Side-chain changes in a minibinder directed at a Flavobacteriaceae HTH domain-containing protein

The target was an HTH domain-containing protein from Flavobacteriaceae, or possibly one domain of it: MKSIDGMPRNRIKITRKRVFNGKPIRSTRRVERVLKLIIWLKEYRTIKGIAKHLNIHEKSVNRYLNLMVQLGFDVEVKTSKYHEYRITNIQEYFKLE

The starting design was a 94-residue minibinder: QYEVNLLNVQFWKALAEDPDPVPDFIDIRQRLRAIIERFSERSRRYAQPYLDAFGDQIERLDRAGPGDREAAKARHKEAMKRLARAIYDAMAQQ

Predicted complex (target, then binder):
């Protein structure tokens, strides 16, 4: 119980080998688009609405929706005249207020 | 908060898409640490255990054998959720 800093004691230290990767975090258009989508999906949205909001082709929307599922988000589908999607567990990951 | 949101997305995207996400997770930890260092002493103390736990999970993922990889990823997911919540909570109290 002596490791209050939480780092395991081992001669193969992850921080030493990996800390000097040197690459800065890049705010890419793709990461920003994912964040924009997560926020947009607080309410039910159609595929066309998502494509327009993100300024992407409708074919690309399914890729992003699949990514949301892969990330562990609960993507809920409402089937009325058109299929509409929303994320119901965003608060497990983010505070967006 | 925008920076934290982007780092949060970067984590989840790398976990889902990158066959070797450990270098990204190290960079994310460094940047989240830098954010935490700008908090008050009370908030830093509050967030520090979560940052440490996230770092522990990076090491465990790096060491995971093929049979342990999914369990290591699941623990890392939980560590990130808790770290992000701690950071968001600390920022809300400033």
């Amino acid at each position: 119980m002596k490791s209050i800093d939480g780092m395991p004691r081992n001669r193969i230290k992850i921080t030493r080998k990996r800390v000097f990767n040197g690459k800065p975090i890049r705010s890419t258009r793709r990461v920003e688009r994912v964040l924009k989508l997560i926020i947009w999906l607080k309410e039910y949205r159609t595929i066309k609405g998502i494509a327009k909001h993100l300024n992407i082709h409708e074919k690309s929307v399914n890729r992003y929706l699949n990514l949301m599922v892969q990330l562990g988000f609960d993507v809920e589908v409402k089937t009325s005249k058109y299929h509409e999607y929303r994320i119901t567990n965003i608060q497990e990951y983010f505070k967006l207020e | 908060q925008y920076e934290v949101n982007l780092l949060n997305v970067q984590f989840w995207k790398a976990l889902a898409e990158d066959p070797d996400p450990v270098p990204d997770f190290i960079d994310i930890r460094q940047r989240l640490r830098a954010i935490i260092e700008r908090f008050s002493e009370r908030s830093r103390r509050y967030a520090q255990p979560y940052l440490d736990a996230f770092g522990d999970q990076i090491e465990r993922l790096d060491r995971a054998g093929p049979g342990d990889r999914e369990a290591a990823k699941a623990r890392h997911k939980e560590a990130m959720k808790r770290l992000a919540r701690a950071i968001y909570d600390a920022m809300a109290q400033q």

The site centred on a hydrophobic surface formed by target V31, V34, L35, L67, L71, Y93 and F94, with the charged R30, E32, E92 and K95 nearby. The starting binder laid helix 1 across this surface, while its helix 4 met the target stretch from E92 to K95 and its helix 2 reached target V19 and I25. All structures and binding effects described here came from computation rather than measurement. Each variant was made from, and compared with, the best design up to that point, termed the working design.

1. Versus the working design, the variant with N5Q and R63A was predicted to bind far worse. Binder N5, in helix 1, had rested against target L35 and F94, whereas binder R63, in helix 3, had only grazed target N10. The variant could not be placed reliably on the target. Glutamine keeps the amide but is longer and may have fitted poorly, although the effects of the two changes could not be separated.

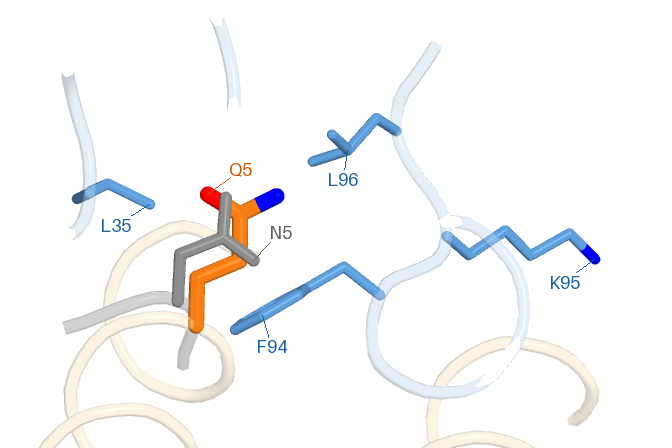
The binder change N5Q, with the old side chain in gray, the new one in orange, and target L35, F94, K95 and L96 in blue. Dashes in these pictures mark polar contacts in a single prediction; the text goes by what most predictions agree on, which may be fewer bonds.

2. The computed result for Q1M pointed to a large loss in affinity. Binder Q1, in the N-terminal loop, had formed a hydrogen bond to the backbone of target K95, and no dependable binding mode emerged with methionine. The loss of the glutamine amide, a good hydrogen-bonding group, was a possible cause.

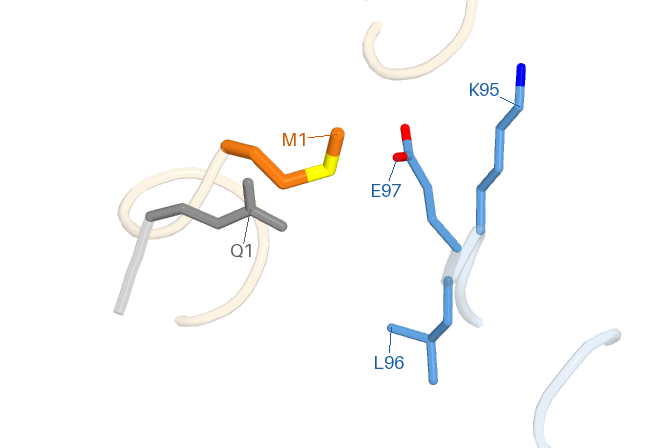
The binder change Q1M beside target K95, L96 and E97.

3. N5L was predicted to render the binder far less potent at binding the target. Leucine might have seemed a natural partner for target L35 and F94, the neighbours of binder N5, yet the variant had no well-defined position on the target. This suggested that the shape or polarity of asparagine mattered more than added hydrophobicity.

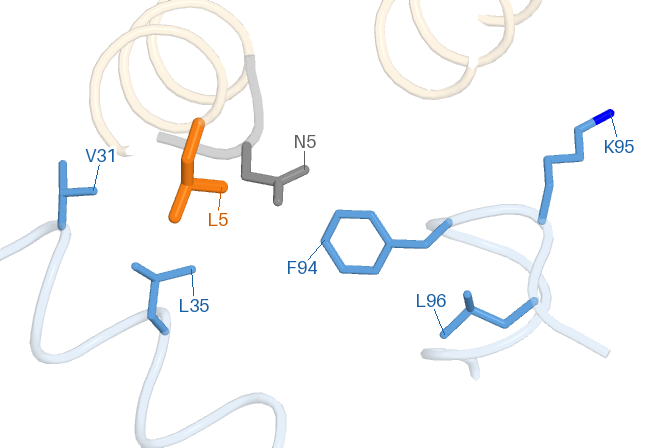
The binder change N5L among target V31, L35, F94, K95 and L96.

4. For variant W12L, modelled affinity was far higher than for the working design. In binder helix 1, leucine lay against target L71 and Y93, as tryptophan had, but the binder shifted its position. In helix 4, binder K77 gained a hydrogen bond to the backbone of target L71 and contact with target Y93, and binder K81 settled against target E92. The smaller side chain plausibly preserved the hydrophobic contact while letting helix 4 seat more closely. W12L was carried forward.

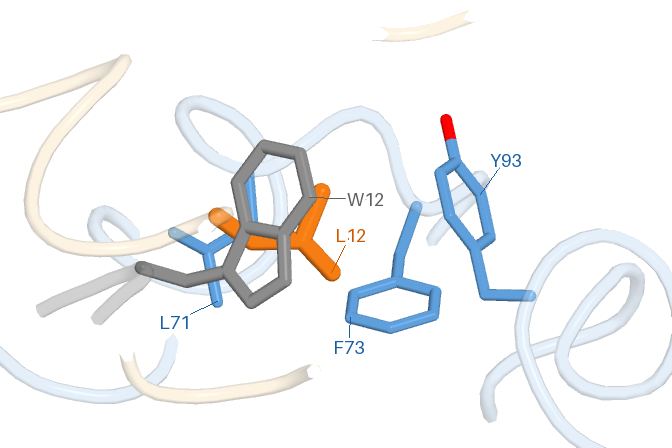
The binder change W12L with target L71, F73 and Y93.

5. As for R29H, the binder was expected to hold the target about as tightly as the working design did. Binder R29, in helix 2, had formed a salt bridge with target D5, while the shorter, mostly neutral histidine only brushed target I14. The binder moved, bringing its I58 against target I14. Either the new contact offset the lost salt bridge or that bridge had contributed little. The change was not retained.

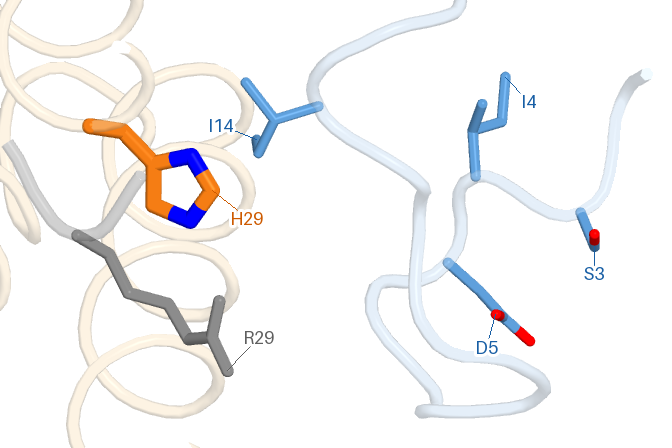
The binder change R29H near target S3, I4, D5 and I14.

6. Compared with the working design, Q1W was predicted to bind far worse. Binder Q1 had been hydrogen-bonded to the backbone of target K95, and the tryptophan variant yielded no trustworthy complex. Taken with Q1M, this suggested that a hydrophobic side chain, whether flexible or aromatic, was a poor substitute for the polar amide at this terminus.

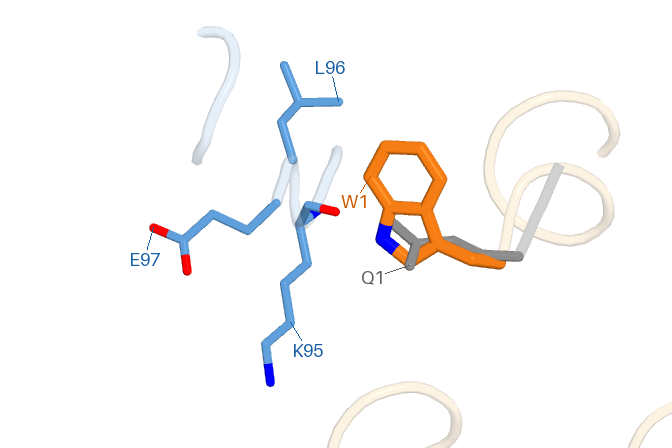
The binder change Q1W, laid onto the earlier design's pose, with target K95, L96 and E97.

7. The prediction for N5Y with E59M indicated a large loss in affinity. Binder N5 had contacted target L35 and F94, while binder E59, in helix 3, had no persistent partner on the target. The variant's placement was uncertain. A poorly fitting aromatic ring at binder position 5 was the likelier explanation and agreed with the earlier changes there, but a contribution from E59M could not be excluded.

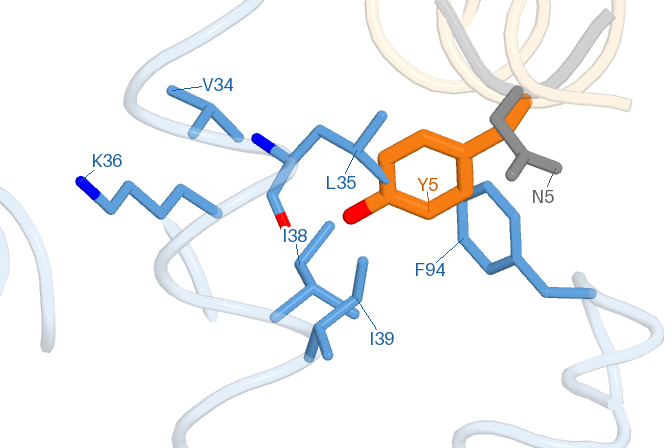
The binder change N5Y, superimposed on the earlier design's pose, among target V34, L35, I38 and F94.

8. P23I was expected to leave the binder far less able to bind the target. Binder P23, in helix 2, had made only marginal contact with target R18, and no convincing bound arrangement was found for the variant. The contacts did not explain so large an effect. Because proline restricts the backbone, its role may have been to shape the binder itself.

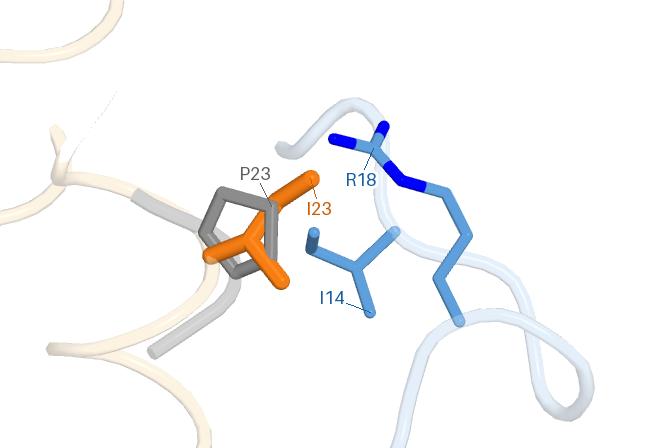
The binder change P23I, laid onto the earlier design's pose, near target I14 and R18.

9. For the variant carrying K77R and K81R, both in helix 4, computed affinity was far lower. Binder R77 still lay against target Y93 but lacked the lysine's hydrogen bond to the backbone of target L71. Binder R81 still touched target E92 but lost both the salt bridge to it and the contact with target Y93. A salt bridge between binder D89 and target K95 also disappeared. Since charge was conserved, the reach and shape of lysine appeared to matter at one or both positions.

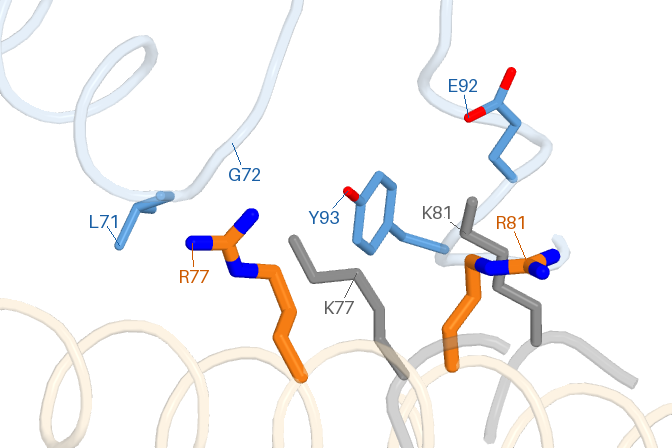
The binder changes K77R and K81R with target L71, G72, E92 and Y93.

10. With I26Y and R33H, both in helix 2, the binder was predicted to hold the target far more loosely. Binder I26 had lightly touched target M7 and I12, and binder R33 had lain against target D5 in a salt bridge. The variant could not be positioned with confidence. The bulk of tyrosine, the loss of the arginine's charge, or both could have been responsible.

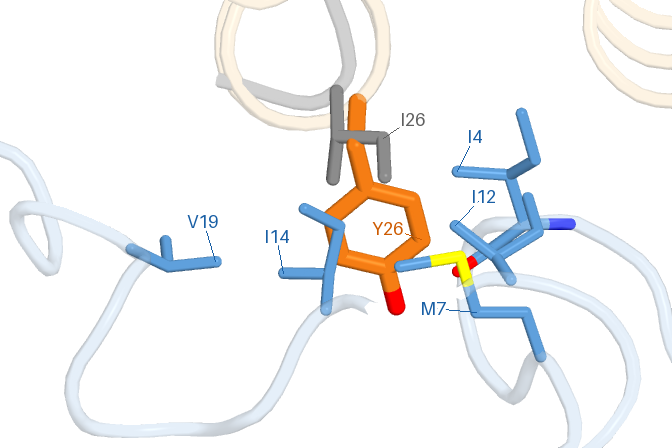
The binder change I26Y, overlaid on the earlier design's pose, among target I4, M7, I12, I14 and V19.

11. Versus the working design, L6K bound far worse in the prediction. Binder L6, in helix 1, had nestled against target V31, E32 and L35, and the variant gave no reliable complex. Although lysine could in principle have paired with target E32, placing a charge beside the nonpolar target V31 and L35 probably cost more than such a pairing could return.

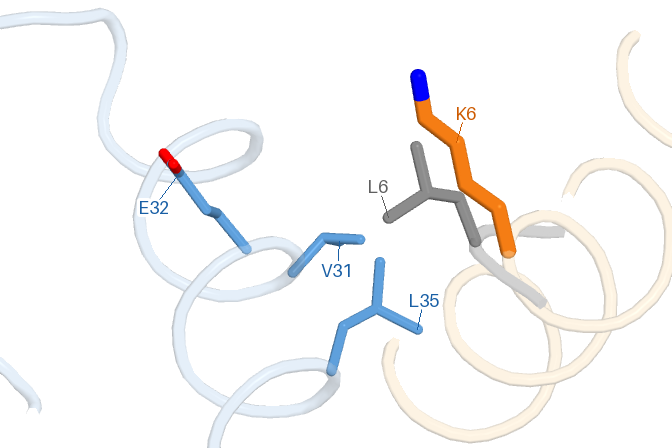
The binder change L6K facing target V31, E32 and L35.

12. The modelled outcome for N5T amounted to a large loss in affinity. Where binder N5 had met target L35 and F94, threonine met target F73, and the binder adopted a different binding mode. Threonine is small and polar, but it branches close to the backbone. Its result suggested that binder position 5 depended on the particular geometry of asparagine, beyond size or polarity alone.

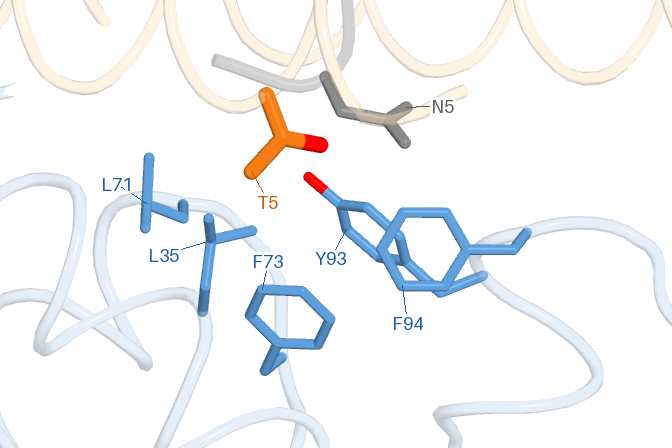
The binder change N5T with target L35, L71, F73, Y93 and F94.

13. Y2R with R63A was predicted to make the binder far less potent at binding the target. Binder Y2, in helix 1, had leaned on target L35, whereas binder R63 had no lasting target contact in the working design. The variant's binding mode was unresolved. Trading an aromatic ring for a charged group beside a leucine was a plausible cause, but R63A, also present in variant 1, was never examined alone.

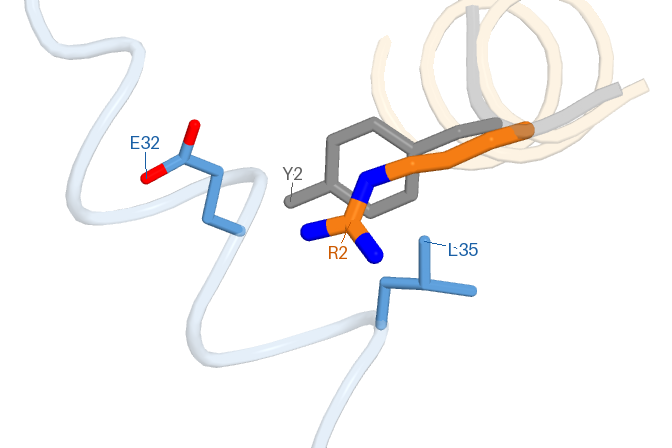
The binder change Y2R, laid onto the earlier design's pose, beside target E32 and L35.

14. For the variant combining Q10M and K13L in helix 1, predicted affinity was higher. Binder Q10 had contacted target I25, and methionine lay against target V31 instead. Binder K13 had sat close to the like charge of target R30, whereas leucine fitted against target R26, V31, L67 and L71 and formed a hydrogen bond to target R26 through its backbone. Binder L12 also gained contact with target F73, and binder E17 a salt bridge with target R30, although binder K81 lost its close packing against target E92. Relief of repulsion and fuller hydrophobic coverage probably accounted for the gain, but neither change could be credited alone. Both were carried forward.

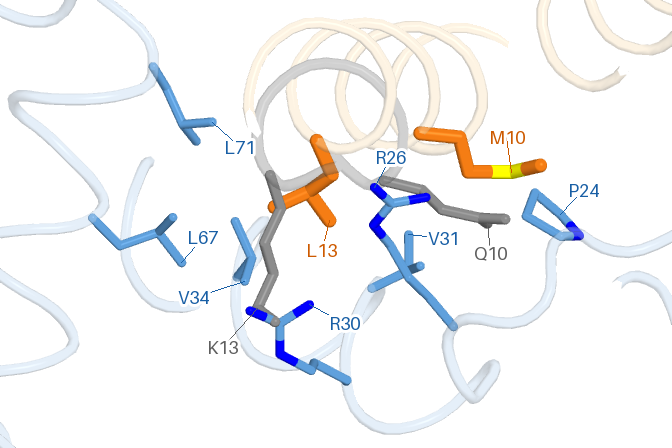
The binder changes K13L and Q10M among target R26, R30, V31, L67 and L71.

15. In the case of R31E with A84V, the binder was expected to hold the target far more loosely. Binder R31, in helix 2, had only skimmed target N21, and binder A84, in helix 4, had scarcely reached target Y93. No dependable complex emerged, and such slight contacts did not account for the loss. The charge reversal may have disturbed the binder, or the branched valine may have crowded helix 4.

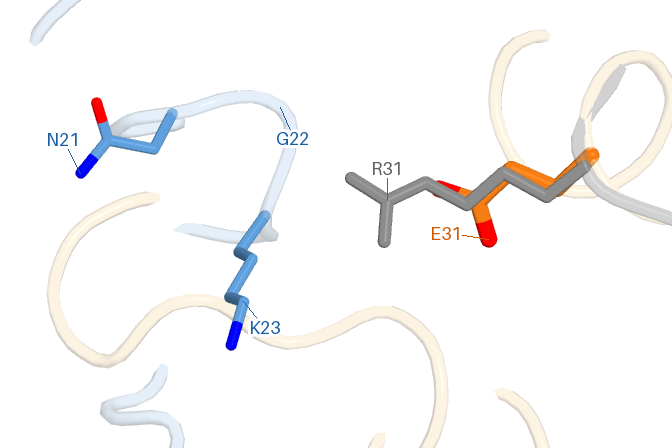
The binder change R31E, superimposed on the earlier design's pose, near target N21, G22 and K23.

16. Relative to the working design, R31A with K77A was predicted to bind far worse. Binder R31 had only a glancing contact with target N21, but binder K77 had lain against target Y93, hydrogen-bonding both to it and to the backbone of target L71. Alanine could supply neither bond, and the variant's placement was unreliable. Loss of the lysine was a natural explanation, consistent with variant 9, although both variants that altered binder R31 had also fared poorly.

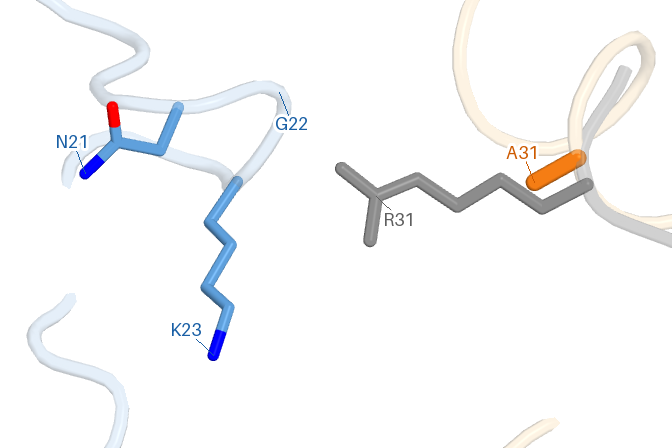
The binder change R31A, overlaid on the earlier design's pose, with target N21, G22 and K23.

17. The computed result for A14Y with D27Q pointed to a large loss in affinity. Binder A14, in helix 1, had just reached target R26, and binder D27, in helix 2, no longer had a stable target contact. The variant lacked a well-defined binding mode, and the contacts offered no clear reason. Crowding by tyrosine near target R26 was one possibility, and removal of the aspartate's charge another.

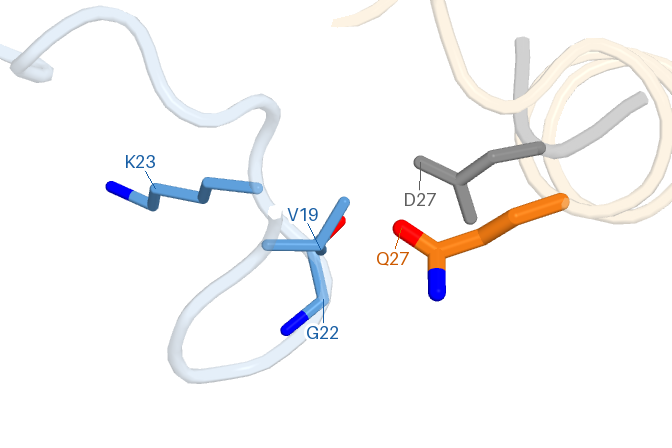
The binder change D27Q, laid onto the earlier design's pose, near target V19, G22 and K23.

The best design overall was variant 14, which carried Q10M, W12L and K13L and was predicted to bind far better than the start, with a confidently modelled interface. Its sequence was: QYEVNLLNVMFLLALAEDPDPVPDFIDIRQRLRAIIERFSERSRRYAQPYLDAFGDQIERLDRAGPGDREAAKARHKEAMKRLARAIYDAMAQQ

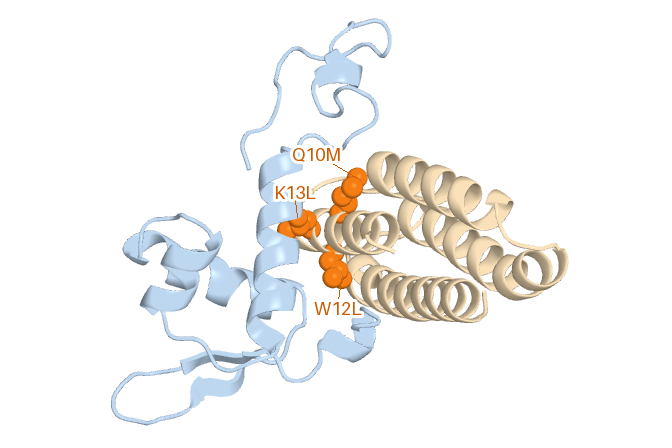
The whole final complex, with the target in pale blue, the binder in pale orange, and the side chains that differ from the start as orange spheres.

Taken together, the predictions favoured a binder whose helix 1 presented aliphatic side chains to the target's hydrophobic surface. Binder L6, V9 and M10 covered the region around target V31 and L35, while binder L12 met target F73 and Y93 and binder L13 met target L67 and L71. Leucine was preferred to tryptophan at binder position 12, and methionine and leucine were preferred as a pair at positions 10 and 13. The aromatic binder residues Y2 and Y88 extended this coverage, the former at target L35 and the latter at target F94 and K95.

Around this core, the predictions favoured specific polar side chains. Asparagine at binder position 5 and glutamine at position 1 outranked every replacement tried, and binder N8 formed a hydrogen bond to the backbone of target Y93. The acidic binder E17 paired with target R26 and R30, and binder D18 with target R26. On helix 4, binder K77 engaged target L71 and Y93, binder K81 formed a salt bridge with target E92, and binder R85 bonded to the backbone of target Q91.

The predictions argued against lysine at binder position 6, hydrophobic residues at position 1, isoleucine in place of P23, and the joint exchange of K77 and K81 for arginine. A positive charge near target R30 also appeared unfavourable, though that inference rested on a paired change. Binder positions with little target contact could not be assumed free to vary, since variants confined to them were also predicted to bind far worse.